# Sequence changes in a nanobody against a Streptomyces SH3 domain-containing protein

The target is an SH3 domain-containing protein from Streptomyces.

Target sequence: MACLALTVTATSTASAENVQAGVWQKDGHDFTIRAAASTSASKIATVKDPKTEVPCGASRCTRNNNGGKYTCWSGGPTDNDWLKVRWAGKTGWVAALCVDVGRL

Starting nanobody, numbered sequentially along the chain: EVQLVESGGGVVQPGGSLRLSCAASGFTVSSVKMYWYRQAAGIERELIAAIFPDGRTWYVDSVKGRFTISRDNSENTMYLQMNSLRAEDTGLYYCATDGDADSGYYVYYWGQGTLVTVSS

The predicted pose of the binder on its target:
């Protein structure tokens, strides 16, 4: 009983020091990891599996607030902030609004 | 500490209205992107509205013209005005934010959710 909605914040077991932030599909939409924070940058990968979680390499994702403008999908939101991620040993960037972000 | 507390959910008839509130602490609502999500039973959460620091808004097509996102900086609170409610709008409504925009980091913060039930 005490573990219900009142303990939701306590289940943020994210108090563990080694919890990493990561990203995954928002609303089931594919997202592209790019070599730089721009839609014109080379594509490193496209993540198509809704179960794939891509780590940011730290407890919070580094953000570039002044990258290239993007629109996430047809009719989706538009902004210019990007998150740094790690993919297959490489550093990449994802459009921030186009992914869900959280602790892995 | 960032906290978001939703309120204003309830039971309403089709065609009715509700106003949801998202009281924020630990940051200034006008300095960050803020969001409303909803989650119907058995499906994943859907982003339905956003408000940006510059005042721009975005809405998913299914709520355009019916829902209005806004904020009141003096009360540090975001709102969702929901009009012309339909049975399909039933769900748990969450506010969320990307936190401190000036930190150089990105972490989503979520409220606990407030339940909206649209039933005749």
């Amino acid at each position: 009983m005490a573990c219900l909605a009142l303990t939701v914040t306590a289940t943020s077991t994210a108090s563990a020091e080694n919890v990493q932030a990561g990203v995954w599909q928002k609303d089931g939409h594919d997202f592209t990891i790019r070599a730089a924070a721009s839609t014109s940058a080379s594509k490193i990968a496209t993540v198509k599996d809704p179960k794939t979680e891509v780590p940011c390499g730290a407890s919070r994702c580094t953000r570039n607030n002044n990258g290239g403008k993007y629109t996430c999908w047809s009719g989706g939101p538009t902004d210019n902030d990007w998150l740094k991620v790690r993919w297959a040993g490489k550093t990449g960037w994802v459009a921030a609004l186009c992914v869900d972000v959280g602790r892995l | 500490e960032v906290q978001l507390v939703e309120s204003g959910g309830g039971v309403v008839q089709p065609g009715g209205s509700l106003r949801l509130s998202c009281a924020a602490s630990g940051f200034t609502v006008s300095s960050v992107k803020m969001y409303w999500y909803r989650q119907a039973a058995g499906i994943e959460r859907e982003l339905i509205a956003a408000i940006f620091p510059d005042g721009r808004t975005w809405y998913v097509d299914s709520v355009k013209g019916r829902f209005t996102i806004s904020r009141d900086n003096s009360e540090n609170t975001m709102y969702l005005q929901m009009n012309s409610l339909r049975a399909e709008d039933t769900g748990l409504y969450y506010c969320a934010t990307d936190g401190d925009a000036d930190s150089g980091y990105y972490v989503y913060y979520w409220g606990q959710g407030t339940l909206v039930t649209v039933s005749s």

All structures and outcomes described here are computed predictions, and binding has not been measured.

## 1. G104P

The CDR3 change G104P is predicted to be helpful. Glycine and proline both make a main-chain hydrogen bond with the backbone of target R63. Elsewhere, binder Y106 gains contact with target A96, and binder L47 loses a backbone hydrogen bond to target D27. Proline restricts backbone rotation, so it may hold the loop in a shape that suits the target. This variant becomes the template.

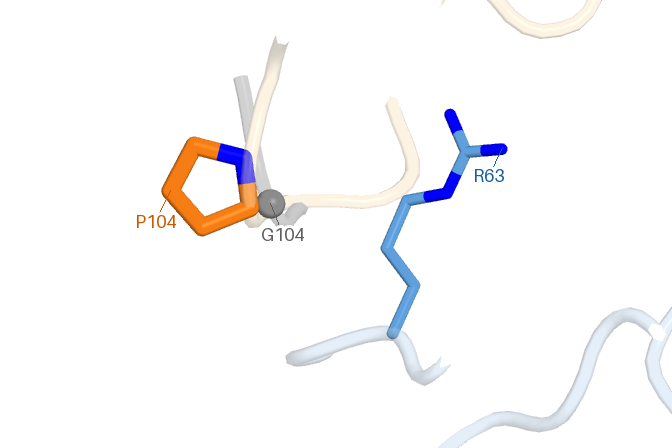
G104P beside target R63, with the old residue in gray, the new one in orange and the target in blue. Only one of the repeated predictions is pictured each time, with dashes for its possible hydrogen bonds; the text counts only contacts that most of the models share.

## 2. D100S

Changing binder D100 to serine is predicted to be harmless, with no clear gain. This CDR3 residue hydrogen-bonds to target R63 through its backbone, and serine does the same. The negative side chain therefore seems to contribute little. The template keeps D100.

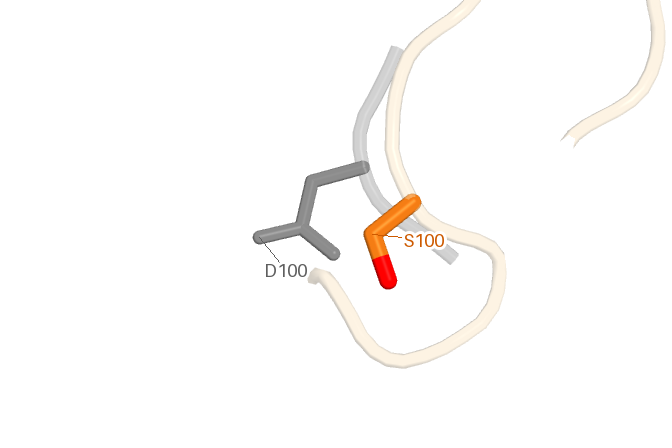
D100S in the binder, with no target residue near enough to be drawn.

## 3. F52Y

With F52Y in CDR2, the nanobody is predicted to bind far worse. Phenylalanine rests against target D79 and L97. Tyrosine gives up those contacts and hydrogen-bonds to the backbone of target T78, while binder K33 settles against target D79. Accommodating the hydroxyl probably displaces the ring, and the new bond seems a poor exchange for the lost packing. F52 stays.

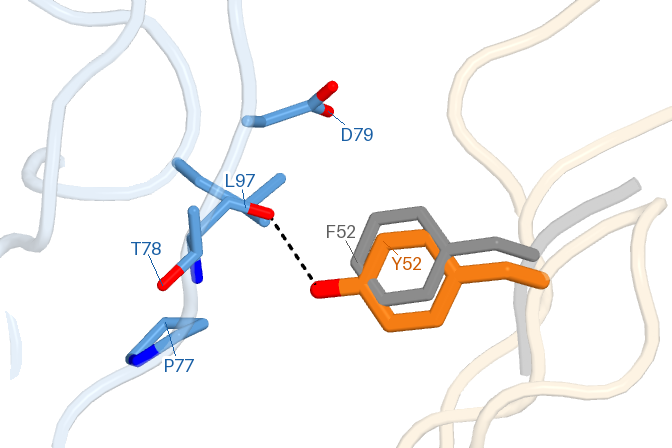
F52Y with target P77, T78, D79 and L97.

## 4. D98R

The CDR3 charge reversal D98R is predicted to be very harmful. Binder D98 lies near target D81, a like charge, so arginine might seem attractive. However, the aspartate also forms a salt bridge with target R63 in the starting design, and a long, positive replacement could crowd or repel that residue. The variant cannot be placed reliably on the target, so this remains an inference. The change is dropped.

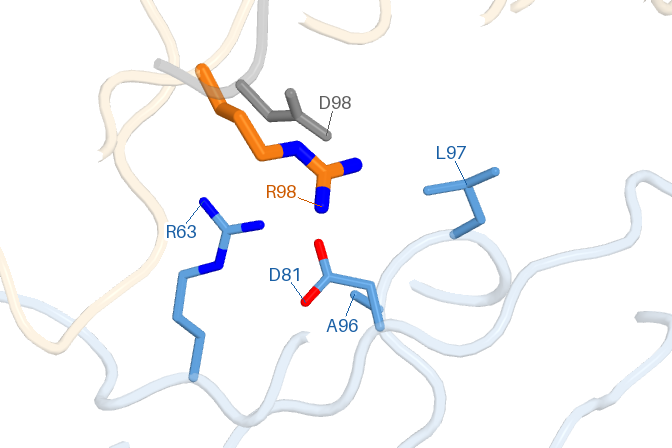
D98R laid onto the template's pose, with target R63, D81, A96 and L97.

## 5. R56S/Y105R

The R56S/Y105R variant is predicted to bind far worse. In the template, R56 of CDR2 hydrogen-bonds to the backbone of target T78, and Y105 of CDR3 lies against target R60. Serine may be too short to keep that bond, and arginine at 105 would bring a positive charge toward R60. No dependable complex emerges to distinguish these explanations, and neither change is kept.

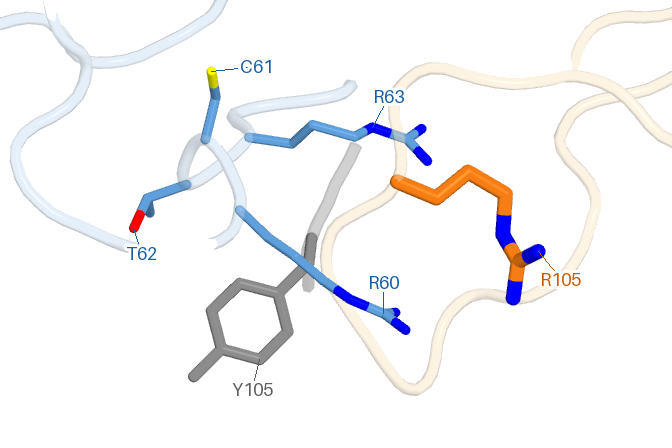
Y105R with target R60, C61, T62 and R63.

## 6. Y106F/V107E

Together, the CDR3 changes Y106F/V107E are predicted to be helpful. Phenylalanine keeps the tyrosine's place among target R63, L83, A96 and V101, along with its main-chain bond to target C61. Glutamate lies against target R60 as valine does, and binder D98 gains a backbone hydrogen bond to target R63.

A ring without a hydroxyl plausibly suits the largely nonpolar pocket, and an acid complements R60, but this variant cannot apportion the credit. Both changes enter the template.

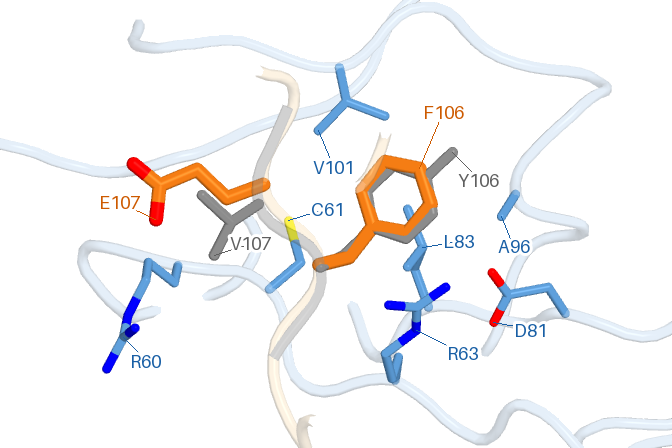
Y106F/V107E with target R60, C61, R63, D81, L83, A96 and V101.

## 7. W58Y/F106Y

Combining W58Y with the reversion F106Y is predicted to be harmful. In CDR2, W58 covers target G76 and P77 and hydrogen-bonds to the backbone of target G75. Tyrosine preserves the packing but loses the bond. Binder Y106 keeps the pocket contacts and also touches target D81. Either the missing bond or the restored hydroxyl could be responsible, and the template is unchanged.

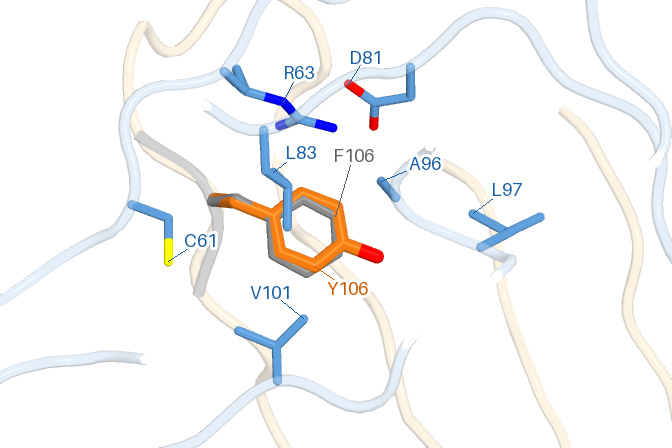
F106Y with target C61, R63, D81, L83, A96, L97 and V101.

## 8. S31D/K33R/P53R

A nanobody carrying S31D/K33R/P53R is predicted to bind better. In CDR1, R33 retains the lysine's salt bridges to target D79 and D81, remains near the like charge of target R63, and adds contact with target L97. Binder positions 31 and 53 do not consistently touch the target before or after. Binder S103 and Y105 gain backbone hydrogen bonds to target N65 and R63, respectively. Meanwhile, binder Y37 loses its hydrogen bond to target K26, and binder R56 its salt bridge to target D79.

Arginine's broad, flat end may fit the acidic patch better, although the other changes could act by shaping the loops. All three are carried into the template.

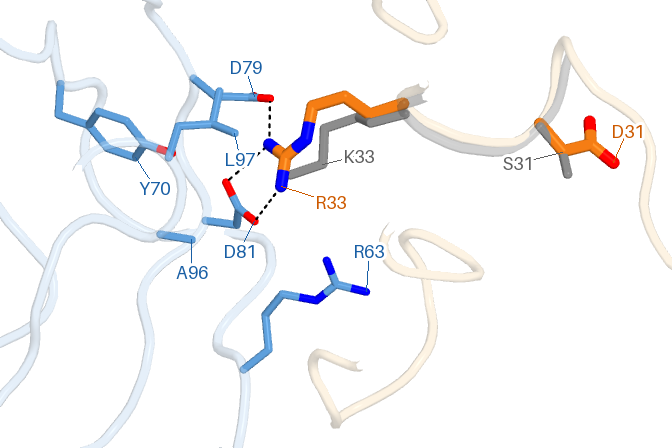
K33R and S31D with target R63, Y70, D79, D81, A96 and L97.

## 9. R56F/D100E/F106I

The combination R56F/D100E/F106I is predicted to be very harmful, and it leaves the binding arrangement uncertain. Phenylalanine at 56 has no side-chain donor for the backbone of target T78, and branched isoleucine at 106 may fill the pocket by target L83 and V101 less well than a flat ring. Binder position 100 tolerates serine, which makes it a weaker suspect without clearing glutamate. None of the changes is retained.

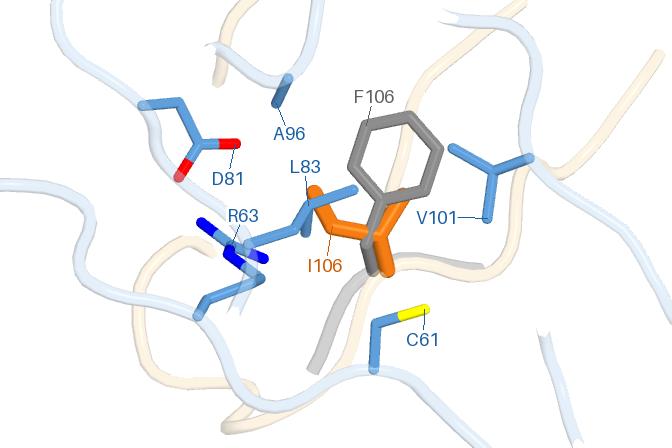
F106I with target C61, R63, D81, L83, A96 and V101.

## 10. W58F/Y105D

With W58F/Y105D, binding is predicted to be far worse. Binder F58 still covers target G76 and P77 but cannot hydrogen-bond to G75. Binder D105 stays against target R60, forming no salt bridge, and loses the backbone bond to target R63. Binder F106 also loses contact with target A96. New hydrogen bonds from binder Y37 and Y108 to target K26 apparently do not compensate. The template keeps W58 and Y105.

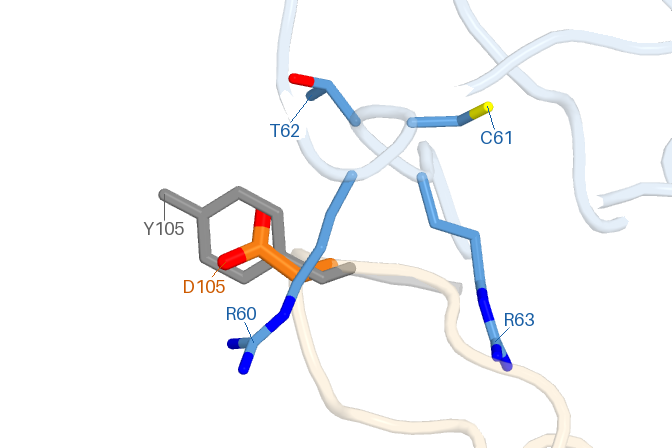
Y105D with target R60, C61, T62 and R63.

## 11. G99W/E107Y

The CDR3 pair G99W/E107Y is predicted to be strongly harmful. In the current template, E107 forms a salt bridge with target R60, whereas tyrosine only rests against it. Neither residue at binder position 99 engages the target consistently. The backbone bonds from binder S103 and Y105 disappear, as does the contact between binder F106 and target A96. The loop seems to be unsettled by the added bulk, the lost charge or both, and the pair is discarded.

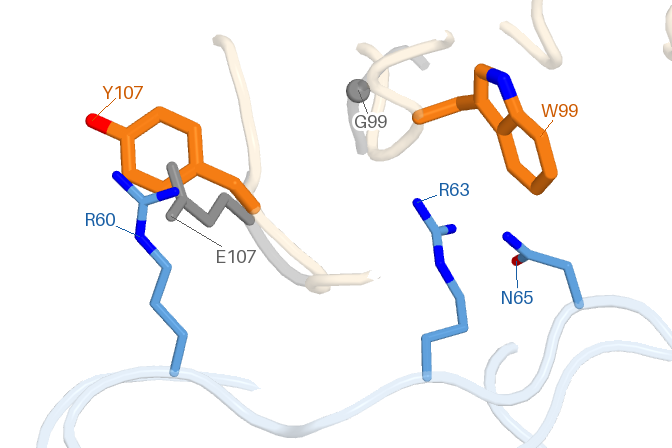
E107Y and G99W with target R60, R63 and N65.

## 12. F106Y

On its own, F106Y is predicted to be harmful. Tyrosine keeps the main-chain bond to target C61 and the contacts with target R63, L83 and V101, but no longer touches A96. Binder Y37 regains its bond to target K26.

Because the hydroxyl is the only chemical difference, this variant suggests that the pocket prefers a wholly nonpolar ring. The A96 contact cannot be the full explanation, since tyrosine makes it in earlier variants. F106 remains.

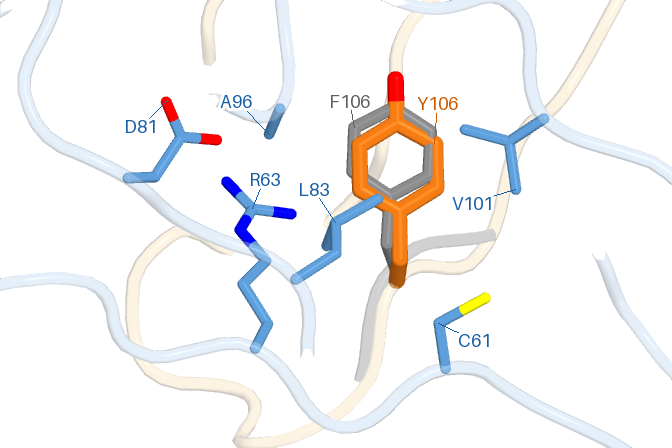
F106Y with target C61, R63, D81, L83, A96 and V101.

## 13. F52K/Y108V

The F52K/Y108V variant is predicted to bind far worse. In the template, F52 lies against target D79 and L97, and Y108 of CDR3 against target V101. Lysine could in principle pair with D79 but lacks a ring to cover L97, and valine may fall short of V101. The modelled complex is too uncertain to show which loss matters more. Both aromatic residues stay.

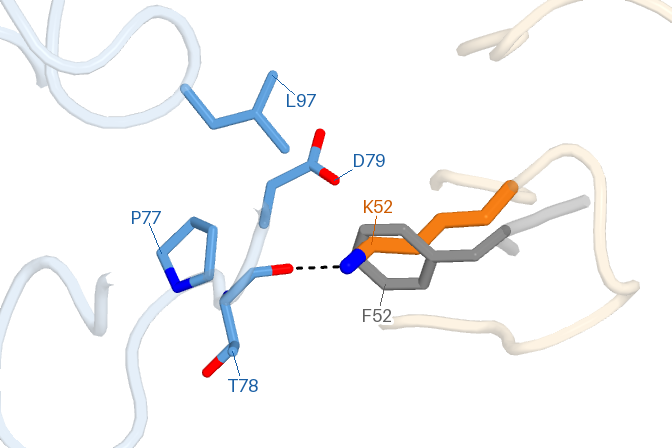
F52K with target P77, T78, D79 and L97.

## 14. R33H/R56Y/Y105E

Making R33H/R56Y/Y105E is predicted to be very harmful, with no reliable placement on the target. Histidine is shorter than arginine and mostly neutral, so it is unlikely to maintain the salt bridges to target D79 and D81. The other changes put at risk the bond to target T78 and the aromatic contact with target R60. Their effects cannot be separated, and the template stands.

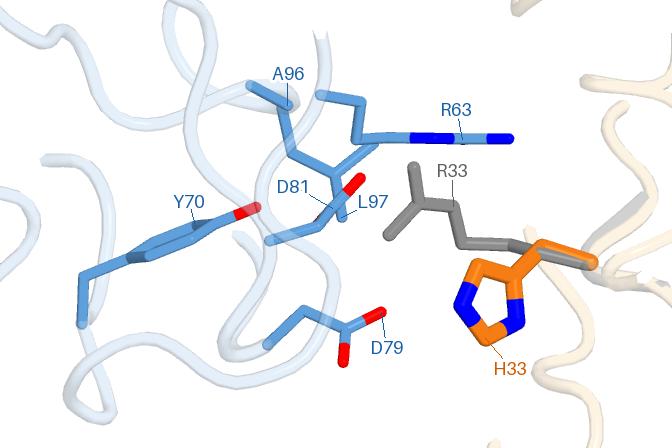
R33H laid onto the template's pose, with target R63, Y70, D79, D81, A96 and L97.

## 15. R56K/A101R

After R56K/A101R, the nanobody is predicted to bind worse. Lysine at 56 loses the bond to target T78 and finds no lasting replacement. In CDR3, R101 keeps its backbone bond to target N65 and adds hydrogen bonds to target N80 and the N65 backbone, a salt bridge to target D79 and contact with target D81.

These gains may be outweighed by the loss at 56 or by the approach of R101 to the positive target R63. A richer set of contacts need not improve a design, and neither change is adopted.

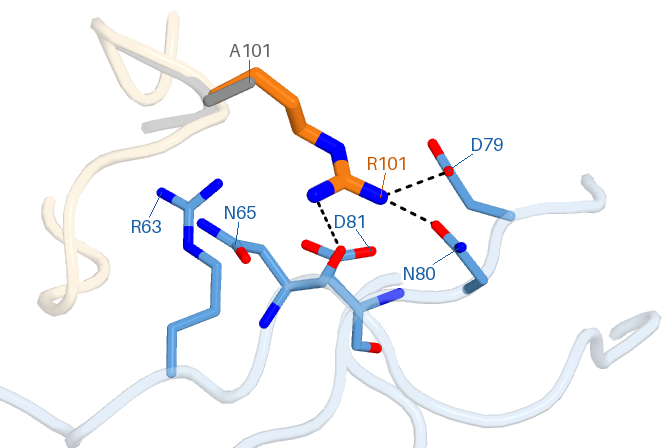
A101R with target R63, N65, D79, N80 and D81.

## 16. D98P

The single change D98P is predicted to be very harmful. In the template, D98 holds target R63 through a salt bridge and a backbone hydrogen bond. Proline removes the charge and constrains the main chain, and either effect could explain why no well-defined complex results. The benefit of proline at 104 does not extend to this part of CDR3, so D98 stays.

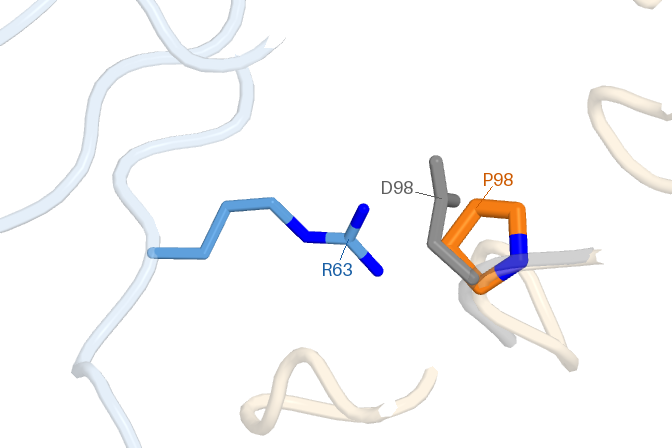
D98P laid onto the template's pose, beside target R63.

## 17. D98N/D100G

The D98N/D100G variant is predicted to bind far worse, and its position on the target is unresolved. Asparagine nearly matches aspartate in shape but cannot form the salt bridge to target R63. A need for negative charge at binder position 98 would fit every replacement tried there, although glycine at 100 may also loosen the loop. Both changes are set aside.

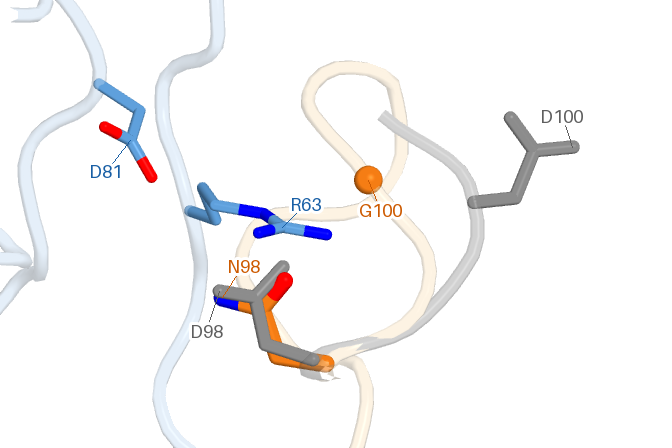
D98N/D100G laid onto the template's pose, with target R63 and D81.

## The final design and what the target favors

The best design overall is variant 8, which carries S31D/K33R/P53R/G104P/Y106F/V107E. It is predicted to bind far better than the starting nanobody, and its interface is modelled with confidence.

Final sequence: EVQLVESGGGVVQPGGSLRLSCAASGFTVSDVRMYWYRQAAGIERELIAAIFRDGRTWYVDSVKGRFTISRDNSENTMYLQMNSLRAEDTGLYYCATDGDADSPYFEYYWGQGTLVTVSS

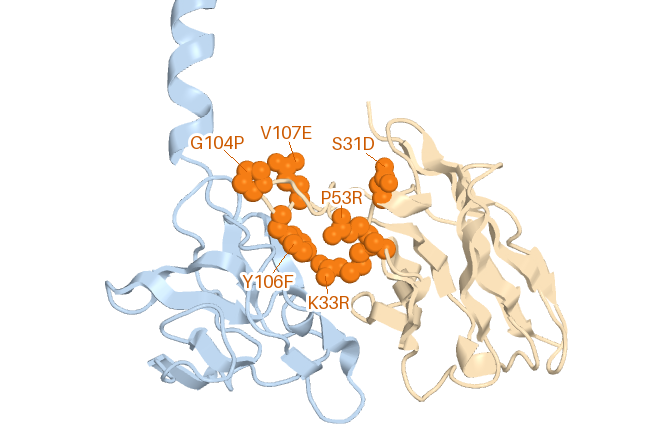
The final complex, with the target in pale blue, the binder in pale orange and the side chains that differ from the start as orange spheres.

The predictions favor a CDR3 whose backbone hydrogen-bonds to target C61, R63 and N65, with proline at 104 probably steadying it. They favor phenylalanine at 106 for the pocket formed by target R63, L83, A96 and V101. Acids at binder positions 98 and 107 complement target R63 and R60, with stronger evidence for 98. Tyrosines at 105 and 108 cover target R60 and V101, although neither is tested alone.

In CDR1 and CDR2, the preferred design places arginine at 33 against target D79 and D81, and phenylalanine at 52 against target L97. Binder R56 and W58 supply hydrogen bonds to the target backbone at T78 and G75. Every variant that replaces either is predicted to bind worse, though always alongside other changes.

The predictions argue most directly against adding a hydroxyl to the rings at binder positions 52 and 106, and against replacing D98. Binder position 100, which bonds through its backbone, accepts serine as readily as aspartate.